# A nanobody against a DUF4390 domain-containing protein

The target was a DUF4390 domain-containing protein from a Gammaproteobacteria bacterium.

Target sequence: MRYFVAFRYLLLSLSLVVSTGQAKTYISAVSTDKVQQTLQVNVKSHIELPEAVREAIHNGITLVFSYQFEIKKQRWYPTKSLATIRKNYHLSYSRMTEKYQIENPITFERETFNRLSSAVVAMQQLNDFPLILTSQLPKTPLTLAVRFRLTAENLPSYVRLERLFSDAWEADSKWSNWPIQLSEP

Starting nanobody, numbered sequentially: QVKLEESGGGSVQTGGSLRLTCAASGRNSVFLLMGWFRQAPGKEREFVSGIYWATGYTGYADSVKGRFTISRDNAKNTVDLQMNSLKPEDTAIYYCAADNDDGSIYKEEKYAYWGQGTQVTVSS

Here is the predicted structure of the unmutated complex.
């Protein structure tokens, strides 16, 4: 009898934690611009890295963070994406230089930071990122779905398992949908 | 969806050059990656070169760096592979590939659309 009552309160407590555990990482603003032949995107986000993630980076694990973009036809029902585009950040800490660094894995461009918080702030603003050539898009109303996530790349196996059962590694945003504007600002 | 047609294959002597072209077509098709793969007789298909369509960034297999150049034409929806200083080991069927997910240009399994292939033969 008492175990059923305690179990009910534990389930309600877990439910309340899940319910009040709104995504601490979220997309706050998205805009698109046509620049010449390219659709570009600007993203503002708020990123909160849990302690486990921050410790892993400081201990020399390179983590891969990503903005994910899906271009879809605007419908009242879910549609298959026309294109999936990623902006990846390889975030690491070097004990030799005592600096955090973000590397673009395609161009190998690097930016360094004295503090992890500065590296996080740099990821919270994505400007003029090329998504797709506008000639490839249909002339129907389009939606851009956006999320930010900690990808599974380079994560140890125990972390991948832990993520299934715990929020200790939660750094992901929910998907959010934004209209695509092909007109110049 | 996307239809891919290769052209420009043929026979050349060692040290020669060829230019392969891949034309992409298809109503309402979108592609973010285009690449070239090749398969020599008795071997597995291997990556040659690829391009990220929107940015124009390229990648090459080590065996072809400095000899092959990939380029795109956005207006024609074509990708070219200029192959210079050809060697007998470049003899293969060359395949064009494309995808609408910008994952990795290097990995064969990331490409959903494939051409029929064009033969390149380099004689001694």

Every structure and binding change here was predicted by a model, and none was measured.

## The strand around target Thr84 and its surroundings

The first step brought two edits to the binder's CDR3, Asn100Leu and Gly103Trp. Against the starting design, our first reference, the variant lost heavily on predicted affinity. Asn100 had hydrogen-bonded to the backbone of target Leu82, which a leucine side chain cannot do, while Gly103 had only brushed target Arg86. The model could not place the variant reliably, so the missing bond and the added bulk were both only suspects.

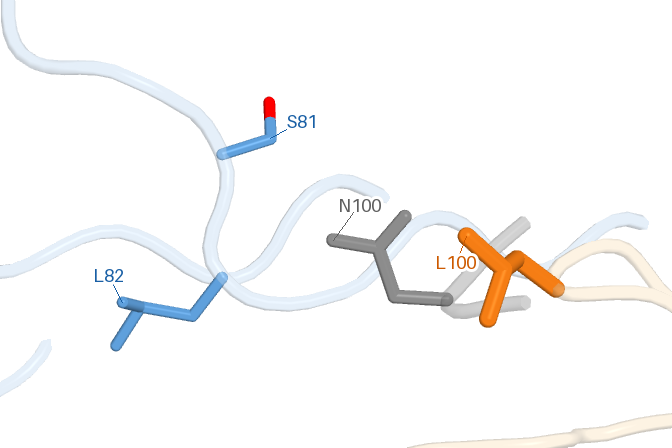
Asn100Leu beside target Ser81 and Leu82, with the old side chain gray, the new one orange and the target's residues blue. Dashes in these pictures mark polar contacts in a single prediction; the text follows the consensus of the predictions, so the two can differ.

Next came Leu32Met in CDR1 and Tyr52Ile in CDR2. Owing to these edits, the modelled complex weakened sharply. Leu32 had rested against target Ala83, Thr84, Ile85 and Ile132, and Tyr52 against target Ile106. No dependable pose emerged, although both replacements were hydrophobic, which suggested that shape mattered too.

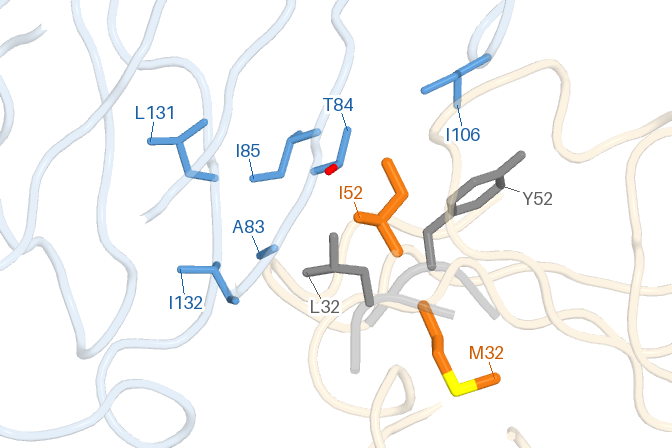
Leu32Met and Tyr52Ile among target Ala83, Thr84, Ile85, Ile106 and Ile132.

Then we came to Tyr57Pro and Asp102Asn. Predicted engagement of the target persisted essentially unchanged, and the reference stayed. Proline kept the tyrosine's contact with target Ile106 but missed Thr107. Asparagine gave up the salt bridge to target Arg86 while preserving the hydrogen bonds to the backbone of Thr84 and Arg86. The charge at binder position 102 therefore looked dispensable.

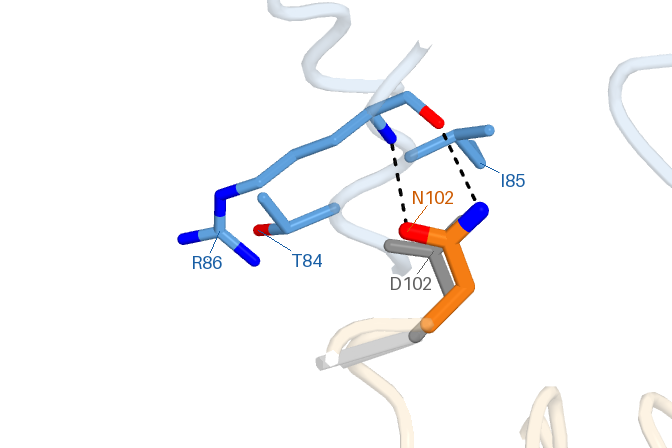
Asp102Asn alongside target Thr84, Ile85 and Arg86.

The fourth step paired Asn28Phe with Asn100Leu. The expected effect on affinity was severely detrimental. Binder Asn28 had made no lasting contact, and the variant's placement was too uncertain to read. Because Asn100Leu had now appeared in two large losses, suspicion fell on the missing bond to target Leu82, though the edit was never tested alone.

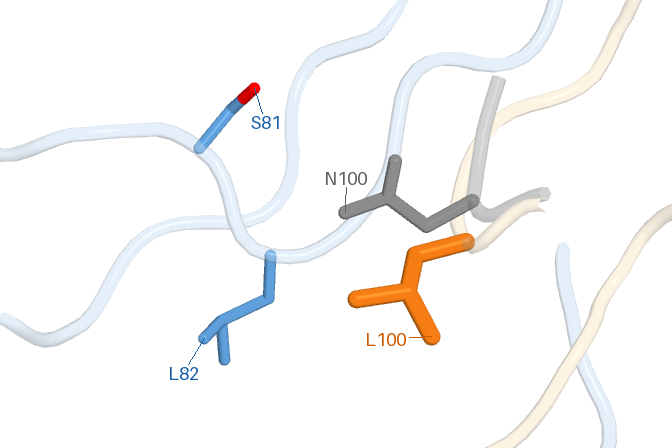
Asn100Leu near target Ser81 and Leu82, with the variant laid onto the earlier design's pose.

With Leu32Val and Asp102Tyr applied, computed binding was greatly reduced. Valine shortened the side chain facing target Ile85 and Ile132, and tyrosine put a large ring where aspartate had bonded to target Arg86. Without a trustworthy structure, we could not tell which mattered.

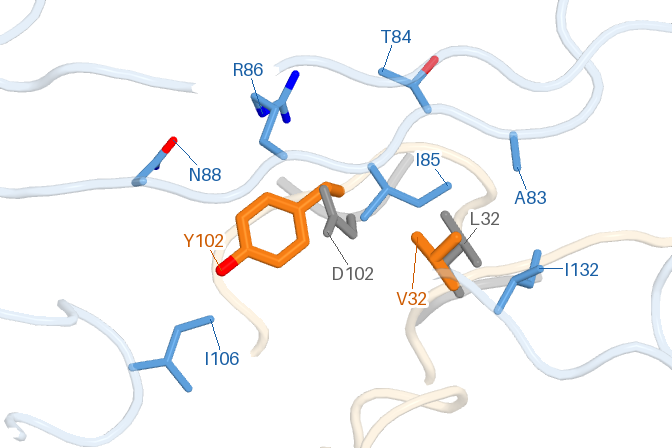
Leu32Val and Asp102Tyr with nearby target residues, including Thr84, Ile85, Arg86 and Ile132.

## Around target Ile132 and Gln136

The sixth step combined Val30Ser and Ala54Tyr. Against the reference, this variant lost badly on predicted affinity. Val30 had grazed target Leu82, Ala83, Ile132 and Gln136, while Ala54 had sat against Ile132. Serine may have been too polar for that mostly greasy surface, or tyrosine too large, but the model offered no firm arrangement to check.

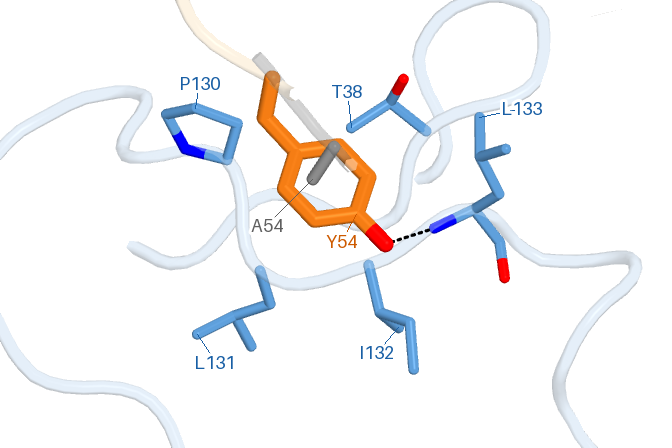
Ala54Tyr near target Thr38 and the stretch from Pro130 to Leu133.

Phe31Ile and Leu32Val followed, side by side in CDR1. Owing to this pair, the predicted complex strengthened, and the variant became the reference. Ile31 retained the hydrogen bond to target Gln136, which used the binder's backbone and needed no ring. Val32 only skimmed the target residues that leucine had pressed against, so the contacts did not explain the gain. Notice that Leu32Val had also been part of a large loss, with a different partner.

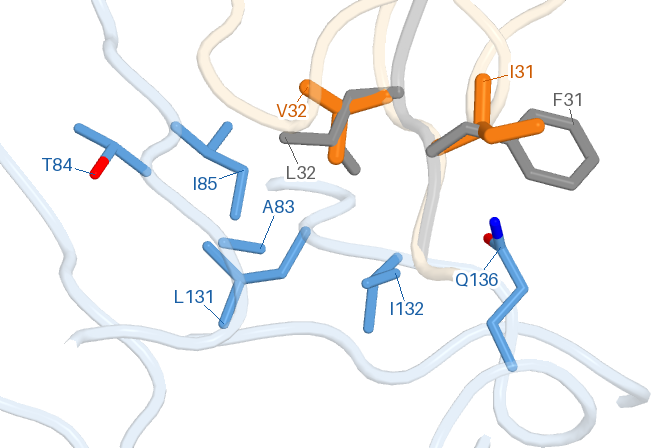
Phe31Ile and Leu32Val facing target Ala83, Thr84, Ile85, Ile132 and Gln136.

## CDR2 and the backbone of target Leu82

The eighth step introduced Thr55Val and Asn100Tyr. Modelled engagement of the target waned. Valine lay against target Pro130, as threonine had. Tyr100 kept the backbone pairing with target Thr84, but traded asparagine's hydrogen bond and packing at Leu82 for contact with Ala83. Binder Val32 also settled onto target Ile85. The new packing apparently could not repay what was lost.

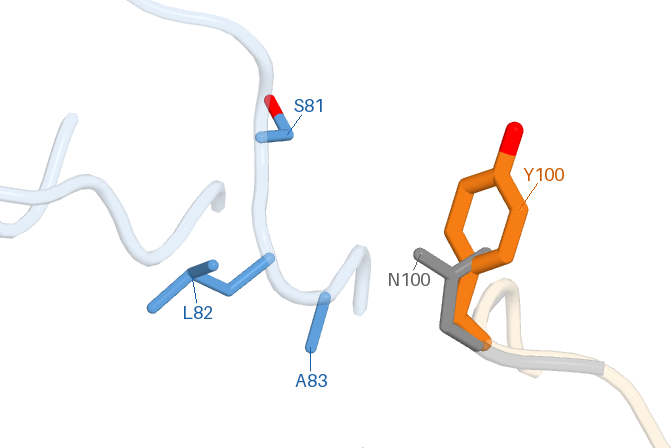
Asn100Tyr beside target Ser81, Leu82 and Ala83.

For Tyr52Gly with Asn100Asp, the predicted effect on affinity was strongly detrimental. Glycine removed the ring that had covered target Ile106. Aspartate resembled asparagine in shape but lacked its amide to donate a hydrogen bond to the backbone of target Leu82. Either could have been responsible, and there was no credible pose to inspect.

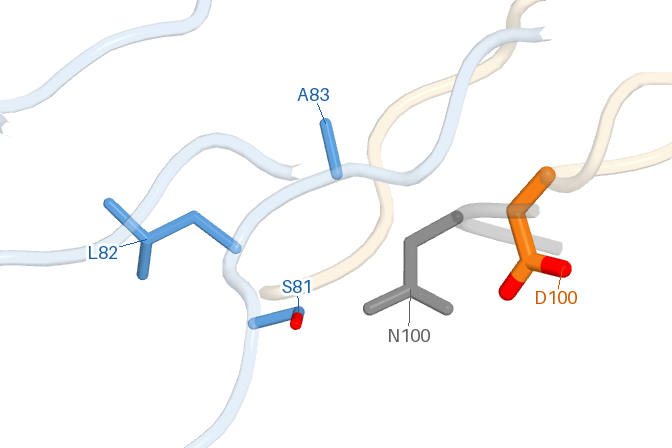
Asn100Asp with target Ser81, Leu82 and Ala83.

With Trp53Asn and Asn100Met applied, binding was expected to be reduced. Asn53 hardly reached target Leu133, where the tryptophan had rested, and Met100 held only the backbone pairing with target Thr84, letting go of Leu82. Binder Val30 gained packing on target Ala83 and Ile132, and binder Ala54 on target Leu131, but this seemingly fell short of compensating.

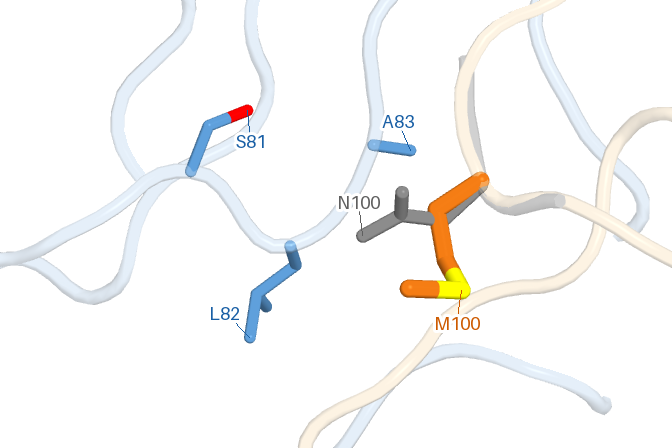
Asn100Met next to target Ser81, Leu82 and Ala83.

## The surfaces facing CDR1 and CDR3

The eleventh step brought Val30Met and Asp102Gln. Against the reference, the variant won on predicted affinity, and both edits were carried forward. Where valine had leaned on target Leu82, methionine also reached Ile71, Ala83, Ile132, Leu137 and Pro138. A long, flexible, nonpolar side chain plausibly suited that hydrophobic pocket.

Gln102 lost the salt bridge and packing with target Arg86, but kept the existing hydrogen bonds and added one between its own backbone and that arginine. Elsewhere, binder Val32 met target Ile85, and binder Ala54 met target Pro130. Since the edits came together, neither could claim the gain alone.

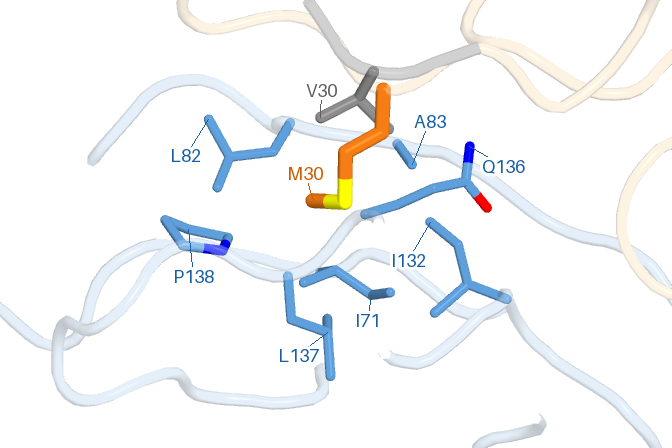
Val30Met among target Ile71, Leu82, Ala83, Ile132, Leu137 and Pro138.

Val32Leu and Gln102Asp then restored two starting residues. Owing to these reversions, the computed complex weakened considerably. Leucine added packing on target Ala83 and Ile132, yet binder Ala54 came away from target Pro130. Aspartate lost the extra hydrogen bond to target Arg86 without recovering its salt bridge. Perhaps the larger leucine shifted the neighbouring loops, although this step could not separate that from the loss of glutamine.

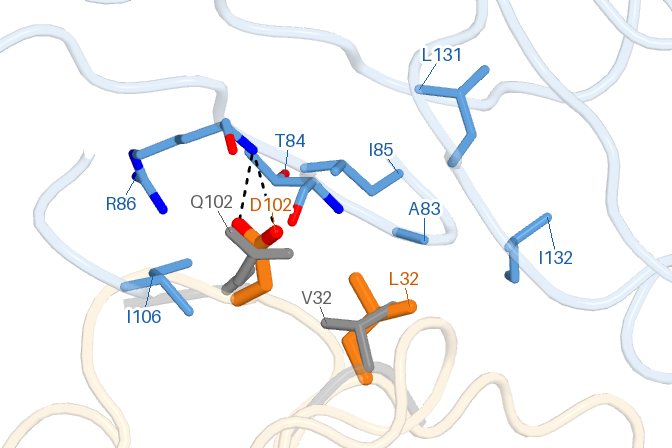
Val32Leu and Gln102Asp with target residues including Ala83, Ile85, Arg86 and Ile132.

## The loop at target Ile106

Next we had Tyr52His and Tyr57Ser. Predicted engagement of the target waned steeply. Both tyrosines had lain against target Ile106, with Tyr57 also covering target Thr107, whereas histidine and serine made only glancing contact with Ile106. The smaller, more polar side chains probably left this hydrophobic spot poorly covered.

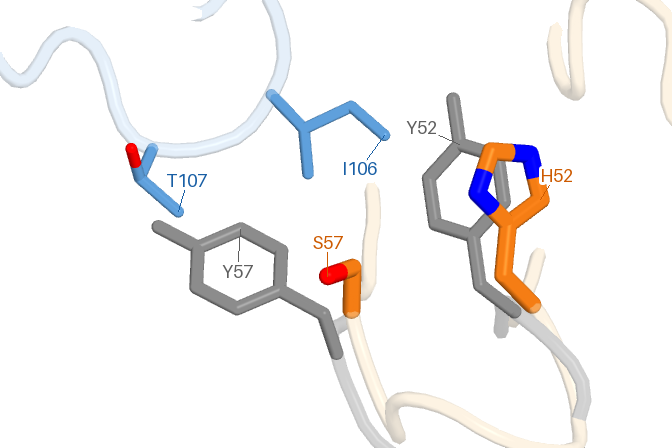
Tyr52His and Tyr57Ser opposite target Ile106 and Thr107.

The fourteenth step joined Ser29Gly to Tyr52His. The modelled effect on affinity was highly detrimental. Ser29 had had no consistent partner, and glycine merely brushed target Gln136. His52 again scarcely reached target Ile106, and binder Tyr57, though unedited, lost target Thr107. That hinted that Tyr52 helped position the other tyrosine, although a more flexible CDR1 might also have contributed.

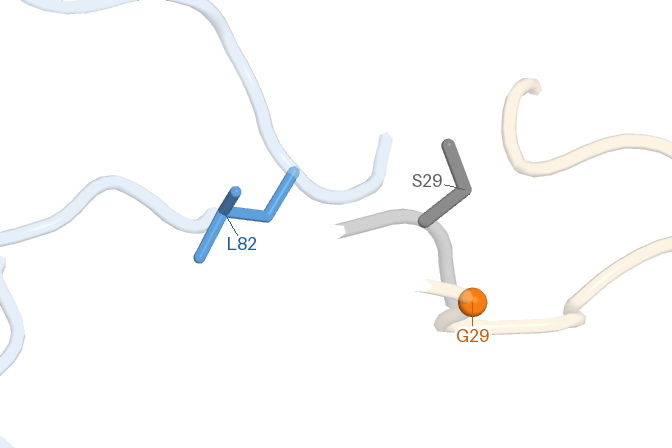
Ser29Gly shown with target Leu82.

## Around target Leu82 and Ala83

With Met30Val and Val32Leu applied, predicted binding was much reduced. Valine withdrew from the pocket that methionine had filled, leaving only faint contacts. Leu32 again added target Ala83 and Ile132, and again binder Ala54 left target Pro130. Binder Asn100 also lost its hydrogen bond to target Leu82, which suggested that the fit of CDR1 influenced how the other loops sat.

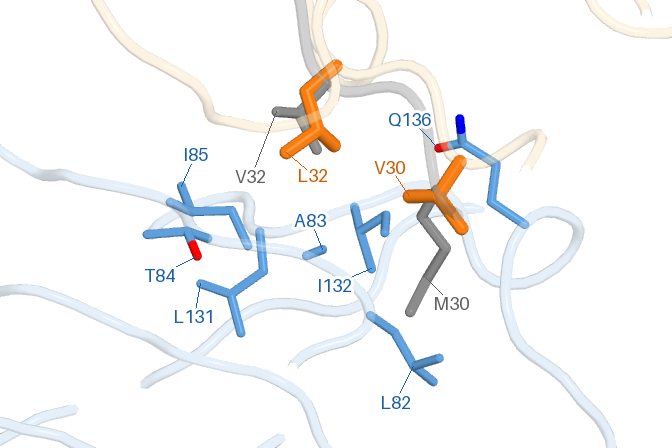
Met30Val and Val32Leu near target Leu82, Ala83, Ile85, Ile132 and Gln136.

The sixteenth step combined Tyr57Leu and Asn100Gly. Against the reference, the variant lost on computed affinity by a wide margin. Leucine held target Ile106 but not Thr107, glycine kept the backbone pairing with target Thr84 but not the bond to Leu82, and binder Ala54 slipped off target Pro130. Losing target Thr107 had been tolerated in the third step, so Asn100Gly seemed the likelier cause, though the backgrounds differed.

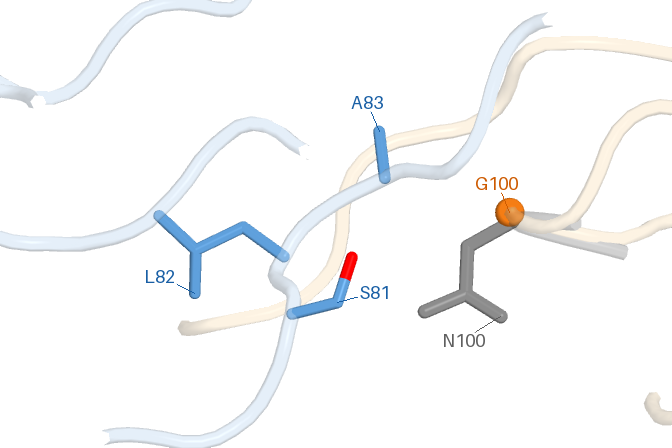
Asn100Gly beside target Ser81, Leu82 and Ala83.

## The interface as a whole

The best design came from the eleventh step. It carried Val30Met, Phe31Ile, Leu32Val and Asp102Gln, and was predicted to bind far better than the starting nanobody.

Final sequence: QVKLEESGGGSVQTGGSLRLTCAASGRNSMIVLMGWFRQAPGKEREFVSGIYWATGYTGYADSVKGRFTISRDNAKNTVDLQMNSLKPEDTAIYYCAADNDQGSIYKEEKYAYWGQGTQVTVSS

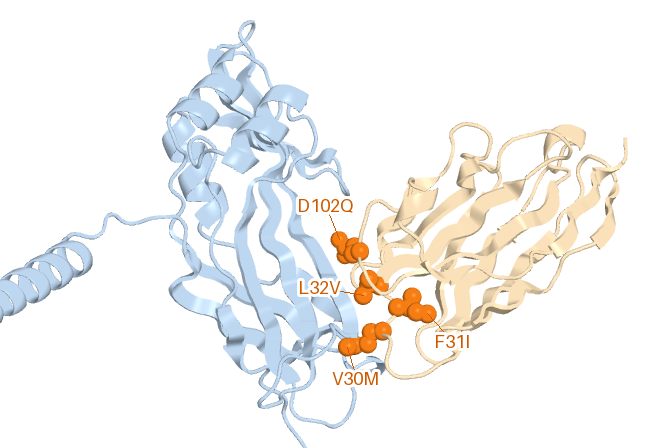
The final complex, with the target pale blue, the binder pale orange and the side chains changed by Val30Met, Phe31Ile, Leu32Val and Asp102Gln as orange spheres.

So what did this target want from a binder? In CDR1, the predictions favored a long hydrophobic side chain at position 30, reaching toward target Ile71 and Leu137, followed by the compact, branched Ile31 and Val32. In CDR3, they favored hydrogen bonding along the target strand from Leu82 to Arg86, with neutral amides at binder positions 100 and 102 and binder Asp101 supplying the salt bridge. In CDR2, they favored aromatic cover, with Tyr52 and Tyr57 over target Ile106 and Trp53 on target Leu133, beside the binder's small Ala54.

As for what to avoid in the binder, every variant that replaced Asn100 or Tyr52 fared worse in the predictions, as did those that restored Leu32, put a short side chain at position 30 or put a bulky ring at 54. Because the edits always came in pairs, each of these single-position preferences remained an inference.